Reshaping a minibinder against the phage tail tube protein GTA-gp10

The surface that this binder covered on GTA-gp10, a phage tail tube protein from Hyphomicrobiales, was a helical patch rich in phenylalanine, bordered by arginines and running out into a loop. It offered aromatic rings to bury, charges to pair and backbone groups to hydrogen-bond. The binder was a 94-residue protein of three helices. All structures and outcomes described here are computed predictions, plausible but untested by experiment.

Target sequence: MIQHTAFFGDGEKVFAFPTRDLIEELERKTGHGVGALFRRFRASDYSLSDVLQVIRLGLVGGGAAPGDADQLVLIYGVGRPLAEIFAVADGVITALFFGSAPEDPQDGTGQTA

Starting binder: SRDHERLVSAFHPLQRAFNRYERLATDPGSSDEERRRAHRAFLEAAERLKEAADEIAAAIAGAPDTEEVLDLKEAIEFLRLTIGWLFRQVAALQ

Computed backbone of the complex, before any changes:
């Protein structure tokens, strides 16, 4: 499954949308299809609510318990420059469409391709 | 598709070059030479993605709108939007 990792709040977190249900939940919570949401992110036409939904649901898809994801967003989704929080969500939505290249040397063999 | 893989293969180096530039631009300990080199690498990666997108767009311009062609058009649109967005982030860091 394609995953995205980024620092959020207190450490490196894993974000993913491994199921159709999670993608559909993102669309429902933001009120936008994921293509429209991507376009809005590129234009900086986002709300804090949309940004935090991408992060929250991405954390859940990456394996966080829903309550833990809620707490992380509650604690670290406010009081910081929006650009920092937006950059995390931007990386998540970008990986949803185009994947992420591995930068971690843990994969020392040739890529599966 | 081969064309889609070509776009992604050009995009990931751009993403890595941007990430490196951002790290250096926000690190007071980085040298001017390191920052300038990272900036040039970002620009070069952006040009390679733009060239790939332009070539594929030209190749499919007269093609019927199959599912593959429509997917490629969407990917190109999104990647062109992403290039523009990355340039704005770089400008804000300078």
């Amino acid at each position: 499954m394609i995953q995205h990792t980024a620092f959020f709040g207190d450490g490196e977190k894993v974000f993913a949308f491994p199921t159709r249900d999670l993608i559909e939940e993102l669309e429902r919570k933001t009120g936008h299809g994921v293509g429209a949401l991507f376009r809005r992110f590129r234009a900086s036409d986002y709300s804090l609510s949309d940004v935090l939904q991408v992060i929250r649901l991405g954390l859940v898809g990456g394996g966080a318990a829903p309550g833990d994801a809620d707490q992380l967003v509650l604690i670290y989704g406010v009081g910081r420059p929006l650009a920092e929080i937006f950059a995390v969500a931007d990386g998540v939505i970008t990986a949803l469409f185009f994947g992420s290249a591995p930068e971690d040397p843990q994969d020392g063999t040739g890529q599966t391709a | 598709s081969r064309d889609h893989e070509r776009l992604v293969s050009a995009f990931h180096p751009l993403q890595r070059a941007f990430n490196r530039y951002e790290r250096l631009a926000t690190d007071p300990g980085s040298s001017d030479e390191e920052r300038r080199r990272a900036h040039r690498a970002f620009l070069e990666a952006a040009e390679r993605l733009k060239e790939a997108a332009d070539e594929i767009a030209a190749a499919i311009a007269g093609a019927p709108d199959t599912e593959e062609v429509l997917d490629l058009k969407e990917a190109i649109e999104f990647l062109r939007l992403t290039i523009g967005w990355l340039f704005r982030q770089v400008a804000a860091l300078q």

On the binder's first helix, F11 lay against target T94 and F98. Binder H12 hydrogen-bonded to the backbone of target F98 and G99 and rested on S100 and A101, the latter also met by binder R16. On the third helix, F78 sat among target G35, F38, R39, F97 and F98, L79 leaned on target F98, and E77 formed a salt bridge with target R39. Binder L81, W85 and R88 gathered around target R42, with R88 hydrogen-bonding to its backbone.

Each variant was made from the best design so far, the incumbent, and compared with it. All replacements were in the binder, and they were carried forward only when their variant became the incumbent.

The first variant, L81W with W85F, gave a large predicted loss. Both original residues had touched target R42, and W85 had also reached target D90. Afterwards the binder could not be placed reliably. A tryptophan at 81 may have been too bulky beside the arginine, although that replacement was never tested alone.

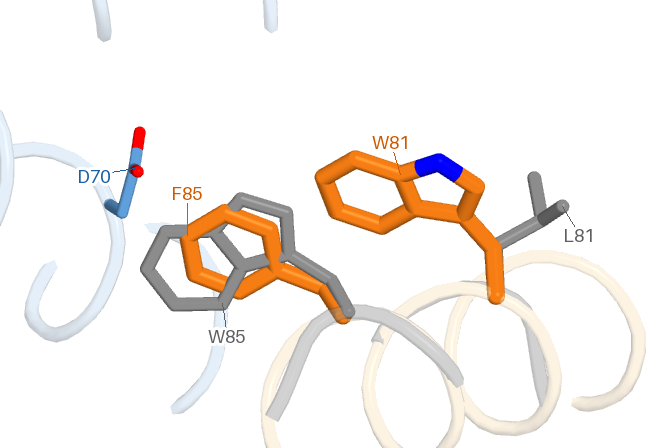
W85F and L81W with target D70, the old binder overlaid on the new pose; old side chains are gray, new ones orange and target residues blue. Throughout, dashed lines are the polar contacts of just the one model drawn; the text counts only contacts that most of the models share.

R16H, A75F and R88A together were computed to be unfavorable. R16 had met target A101, A75 had grazed target F98, and R88 had bonded to the backbone of target R42. Alanine cannot supply that side-chain hydrogen bond, but with no dependable model of the new complex, the cause stayed open.

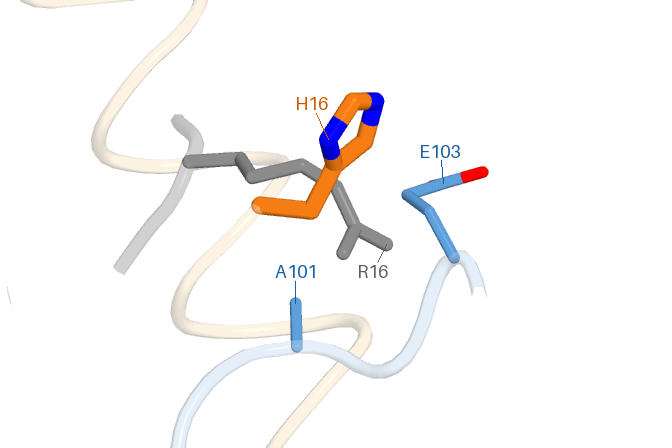
R16H with target A101 and E103.

With F11V, H12E and F78Q, predicted affinity decreased sharply, and the binding arrangement became uncertain. The variant removed both phenylalanines that had covered target F98, along with the histidine that held the adjoining backbone. Losing nonpolar surface and a hydrogen-bond donor at once was probably too costly.

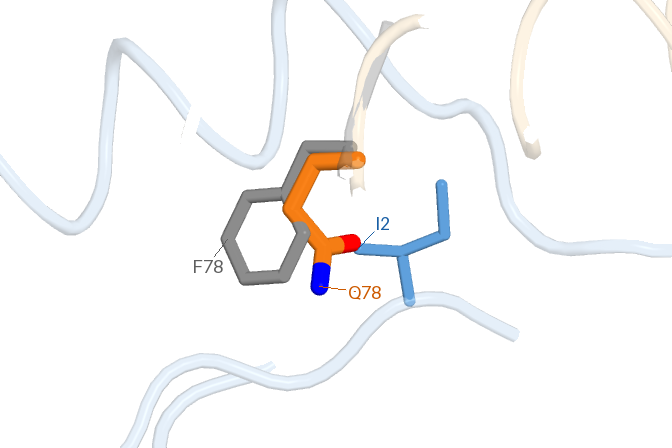
F78Q with target I2, the old binder overlaid on the new pose.

W85F alone was predicted to bind more tightly and became the incumbent. The phenylalanine kept the contact with target R42 and exchanged target D90 for F86. A nonpolar ring plausibly suited an aromatic neighbor better than a carboxylate, at least in this design. The result also pointed to L81W as the likely problem in the first variant.

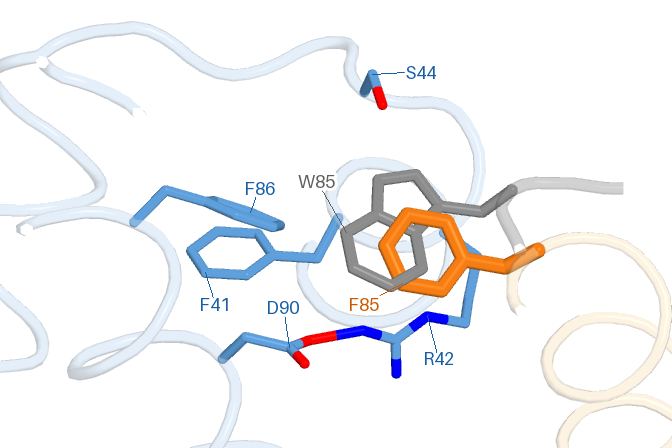
W85F with target F41, R42, S44, F86 and D90.

D27S, A75S and F78L left predicted affinity about the same. Position 27 lay in a binder loop with no lasting target contact, and serine at 75 brushed target F98 as alanine had. Leucine at 78 let go of target G35 but retained F38, R39, F97 and F98, suggesting that this site did not require an aromatic ring.

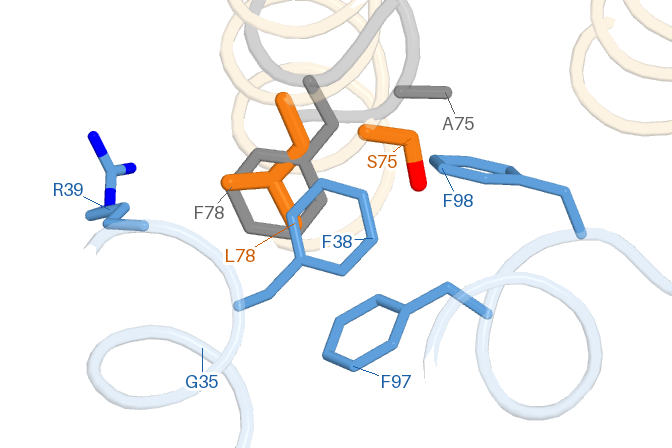
F78L and A75S with target G35, F38, R39, F97 and F98.

F78W was computed to be strongly unfavorable. Where phenylalanine had nestled among the target's aromatic residues, tryptophan yielded no trustworthy complex. Since the smaller leucine had been tolerated, a likely explanation was that the site had too little room for a double ring.

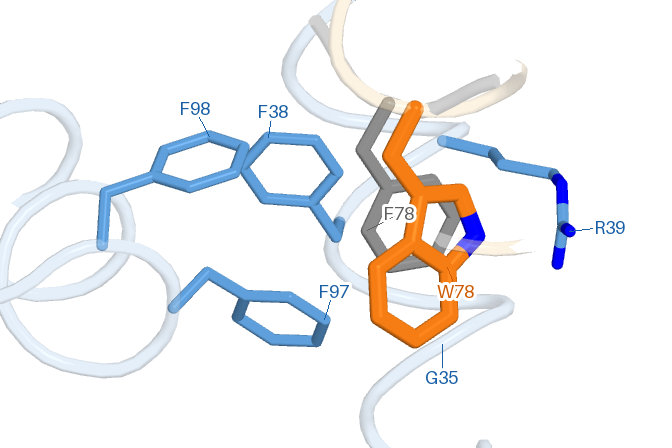
F78W with target G35, F38, R39, F97 and F98.

H4F with L43E brought a predicted gain, and both replacements entered the incumbent. Histidine at 4, early in the first helix, had made no persistent contact, whereas phenylalanine settled against target F98. Position 43, on the second helix, stayed out of the interface. The added aromatic contact was the more obvious explanation, though the pair was never separated.

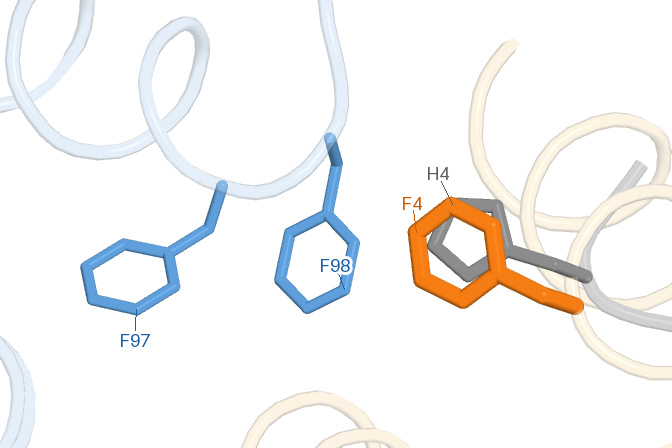
H4F with target F97 and F98.

The L72D variant was predicted to bind more weakly. Neither residue at this third-helix position engaged the target steadily, and binder F85 even gained a contact with target D90, so the contacts did not explain the loss. Aspartate is a poor helix former and may have unsettled the binder itself.

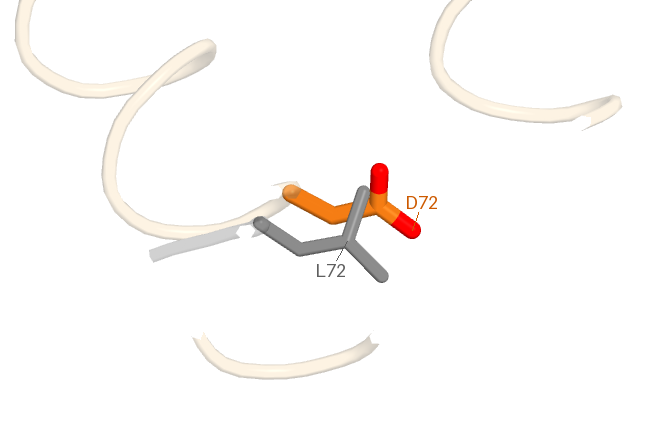
L72D, with no target residue near enough to be drawn.

R23N and T82W produced a large predicted loss and left the binder's placement unresolved. R23 had been outside the interface, while T82 had lightly touched target F38 and R42. Such a light touch can look like room to grow, but the gap may have been much too small for tryptophan.

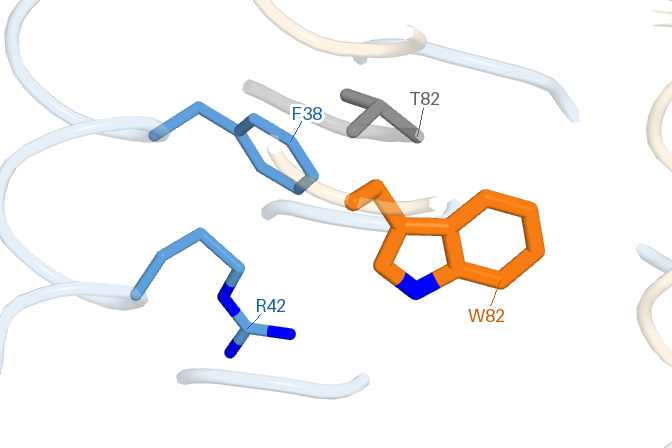
T82W with target F38 and R42.

A75S with F85W made no appreciable difference to predicted affinity. S75 skimmed target F98, and elsewhere binder Q15 lost a hydrogen bond to the backbone of target A101. The restored tryptophan now met target R42 and F86, just as phenylalanine did, so the earlier advantage of phenylalanine may have depended on the surrounding sequence.

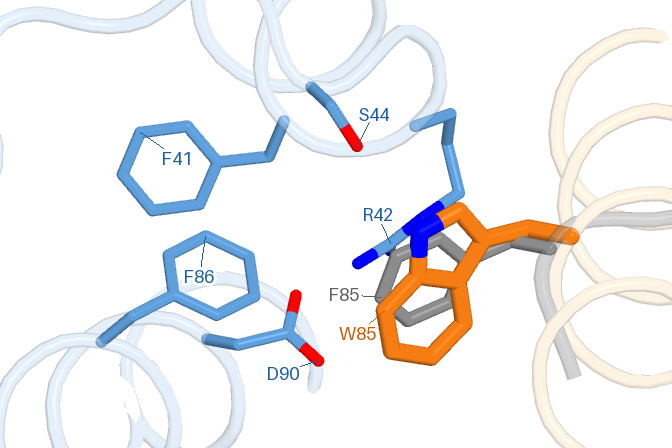
F85W with target F41, R42, S44, F86 and D90.

The combination of A75S, F78L and V90A was computed to be favorable and became the incumbent. L78 again held target F38, R39, F97 and F98 without G35, S75 remained marginal, and position 90 had no stable contact before or after. Binder E74 gained a salt bridge with target R39, while binder Q15 lost its bond to target A101. A75S and F78L had been neutral alongside D27S in an earlier incumbent, so the gain could not be assigned to a single replacement. A small adjustment of the third helix that allowed the salt bridge was one possibility.

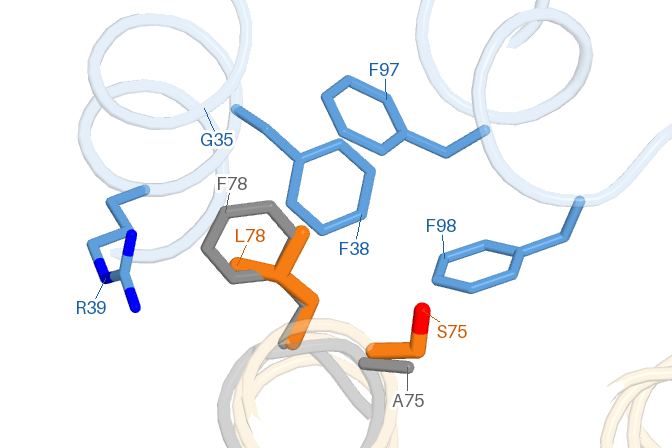
F78L and A75S with target G35, F38, R39, F97 and F98.

Predicted affinity decreased with F11W and F85W. Each tryptophan kept its predecessor's partners, target T94 and F98 for position 11 and target R42 and F86 for position 85. Binder H12 picked up target P102, but binder L78 lost target F98. The larger rings may have loosened the central packing even while preserving their own contacts.

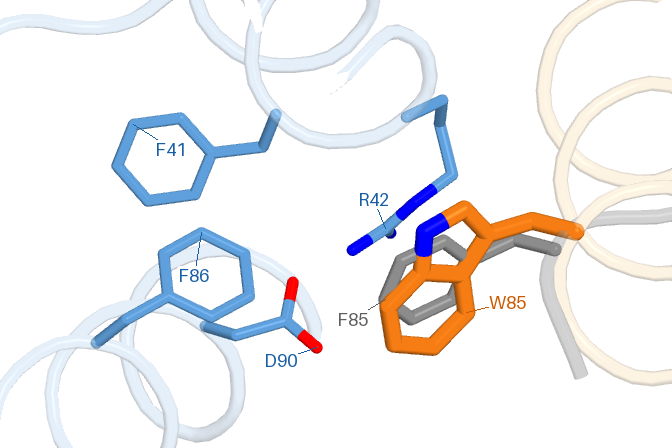
F85W with target F41, R42, F86 and D90.

E74Q with F85Y was computed to be roughly neutral. Glutamine gave up the salt bridge and only brushed target G35, R39 and F97, while tyrosine kept target R42 but not F86. Unless the replacements compensated in some other way, neither lost contact was essential.

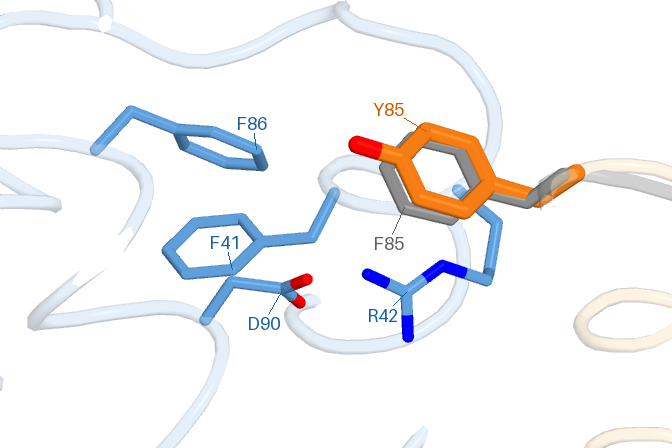
F85Y with target F41, R42, F86 and D90.

A variant carrying H12Q and T82M was predicted to bind far more weakly. H12 had bonded to the backbone of target F98 and G99 and lain along the loop through A101, and T82 had just reached target F38 and R42. No reliable arrangement emerged afterwards. A weakened hold on the loop, crowding at 82, or both could have been responsible.

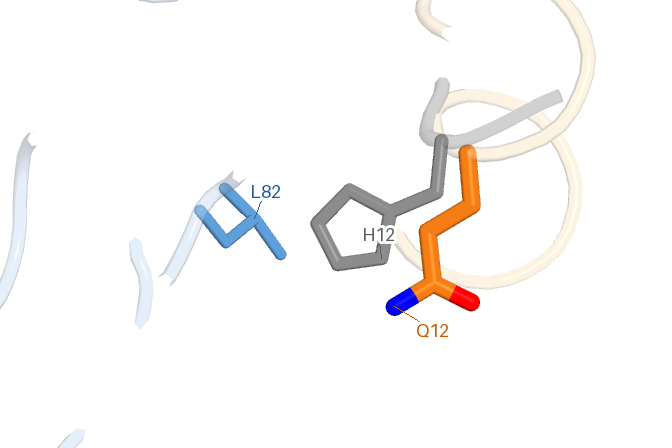
H12Q with target L82, the old binder overlaid on the new pose.

R16L and T82Q resulted in a predicted loss. Leucine preserved the contact with target A101, and glutamine pressed against target F38 and R42, hydrogen-bonding to the latter. These richer contacts did not account for the outcome. The cost of partly burying a polar amide, or of exposing a leucine, may have outweighed them.

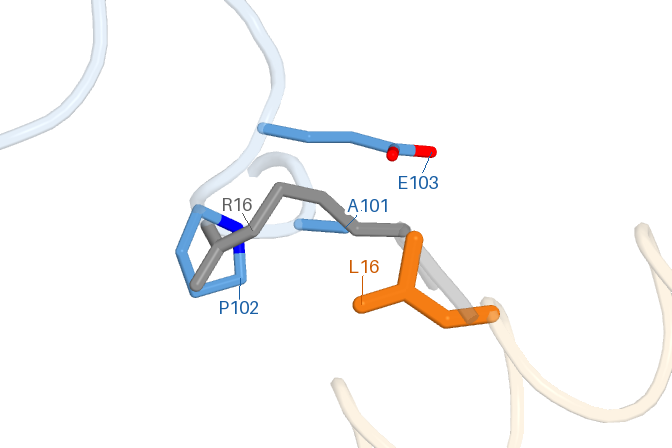
R16L with target A101, P102 and E103.

For F4G with L79F, predicted affinity decreased steeply. Glycine lost the contact with target F98, while phenylalanine at 79 met that residue as leucine had. The binder shifted, bringing its T82 onto target F98 and its F85 onto target D90. The missing ring, a more flexible first helix and extra bulk at 79 were all plausible contributors.

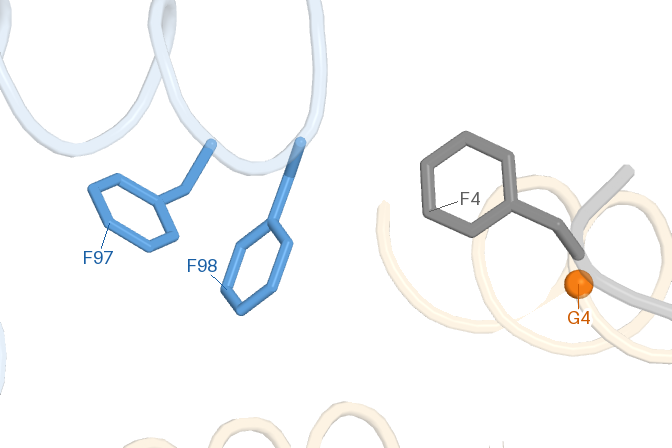
F4G with target F97 and F98.

Q15F, R16D and E74W were computed to be highly unfavorable. Q15 had skirted target T94 and the loop from G99 to A101, R16 had rested on target A101, and E74 had paired with target R39. The new complex was too uncertain to interpret. Because the variant with E74Q had been tolerated, added bulk or the charge reversal at 16 seemed a likelier cause than the missing salt bridge alone.

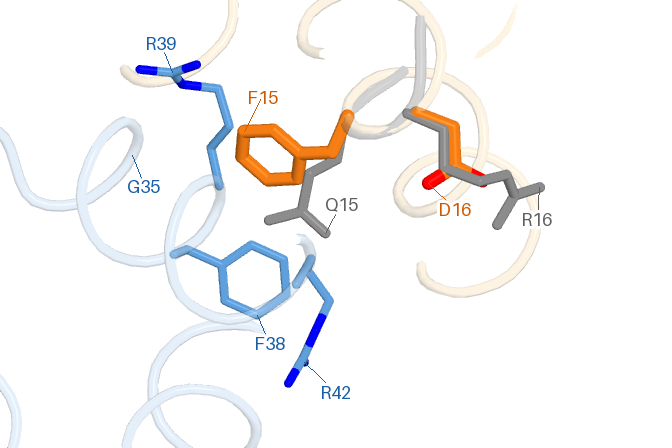
Q15F and R16D with target G35, F38, R39 and R42, the old binder overlaid on the new pose.

F4P with F85Y led to a large predicted loss. Proline made no lasting contact where F4 had covered target F98, and tyrosine lay against target R42 and D90 instead of R42 and F86. F85Y had already appeared in a neutral variant, so suspicion fell on the proline, which removed the aromatic ring and may also have distorted the helix.

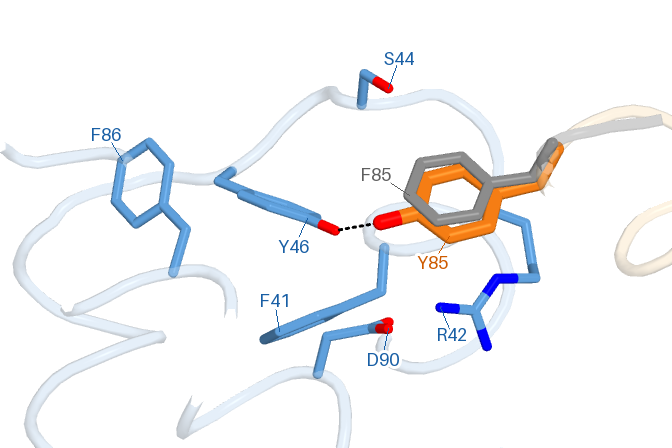
F85Y with target F41, R42, S44, Y46, F86 and D90.

With E74Y and T82K, the binder was predicted to bind more weakly. Tyrosine traded the salt bridge for glancing contacts with target G35, A36, R39 and F97. Lysine lay against target F38 and R42, formed a salt bridge with D90 and hydrogen-bonded to T94, but it also put its positive charge near that of R42, and the binder shifted. Repulsion and displacement may have cost more than the new bonds returned.

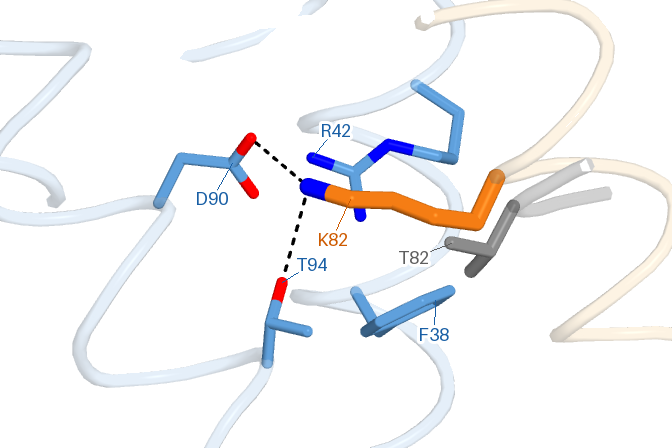
T82K with target F38, R42, D90 and T94.

The best design overall was therefore the incumbent carrying H4F, L43E, A75S, F78L, W85F and V90A. It showed a large predicted gain over the starting binder, and its interface was modelled with confidence.

Final binder: SRDFERLVSAFHPLQRAFNRYERLATDPGSSDEERRRAHRAFEEAAERLKEAADEIAAAIAGAPDTEEVLDLKESIELLRLTIGFLFRQAAALQ

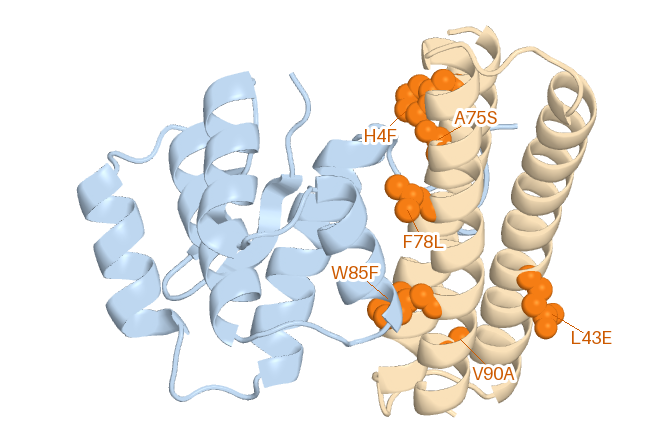
The whole final complex, with the target in pale blue, the binder in pale orange and side chains that differ from the start as orange spheres.

The predictions favored a binder that surrounded target F98 with nonpolar side chains, supplied here by F4, F11, L78 and L79. Position 78, which also reached target F38, R39 and F97, accepted leucine or phenylalanine but not tryptophan. Phenylalanine was the preferred residue at 4 and 11, and leucine at 79, although that evidence came from combined replacements. Binder H12 held the backbone at the start of the target loop, with R16 alongside, and both variants that replaced the histidine suffered large predicted losses.

Around target R42, the favored arrangement was leucine at binder position 81, an aromatic ring at 85, with phenylalanine the best supported, and an arginine at 88 bonding to the backbone. Binder E74 offered a suitable but apparently dispensable partner for target R39.

The predictions argued against extra bulk at binder positions 78, 79 and 81, against glycine or proline at 4, and against aspartate at 72. They also favored leaving the small threonine at 82, since every variant that enlarged it, always alongside another replacement, was predicted to bind more weakly, even when it made new contacts.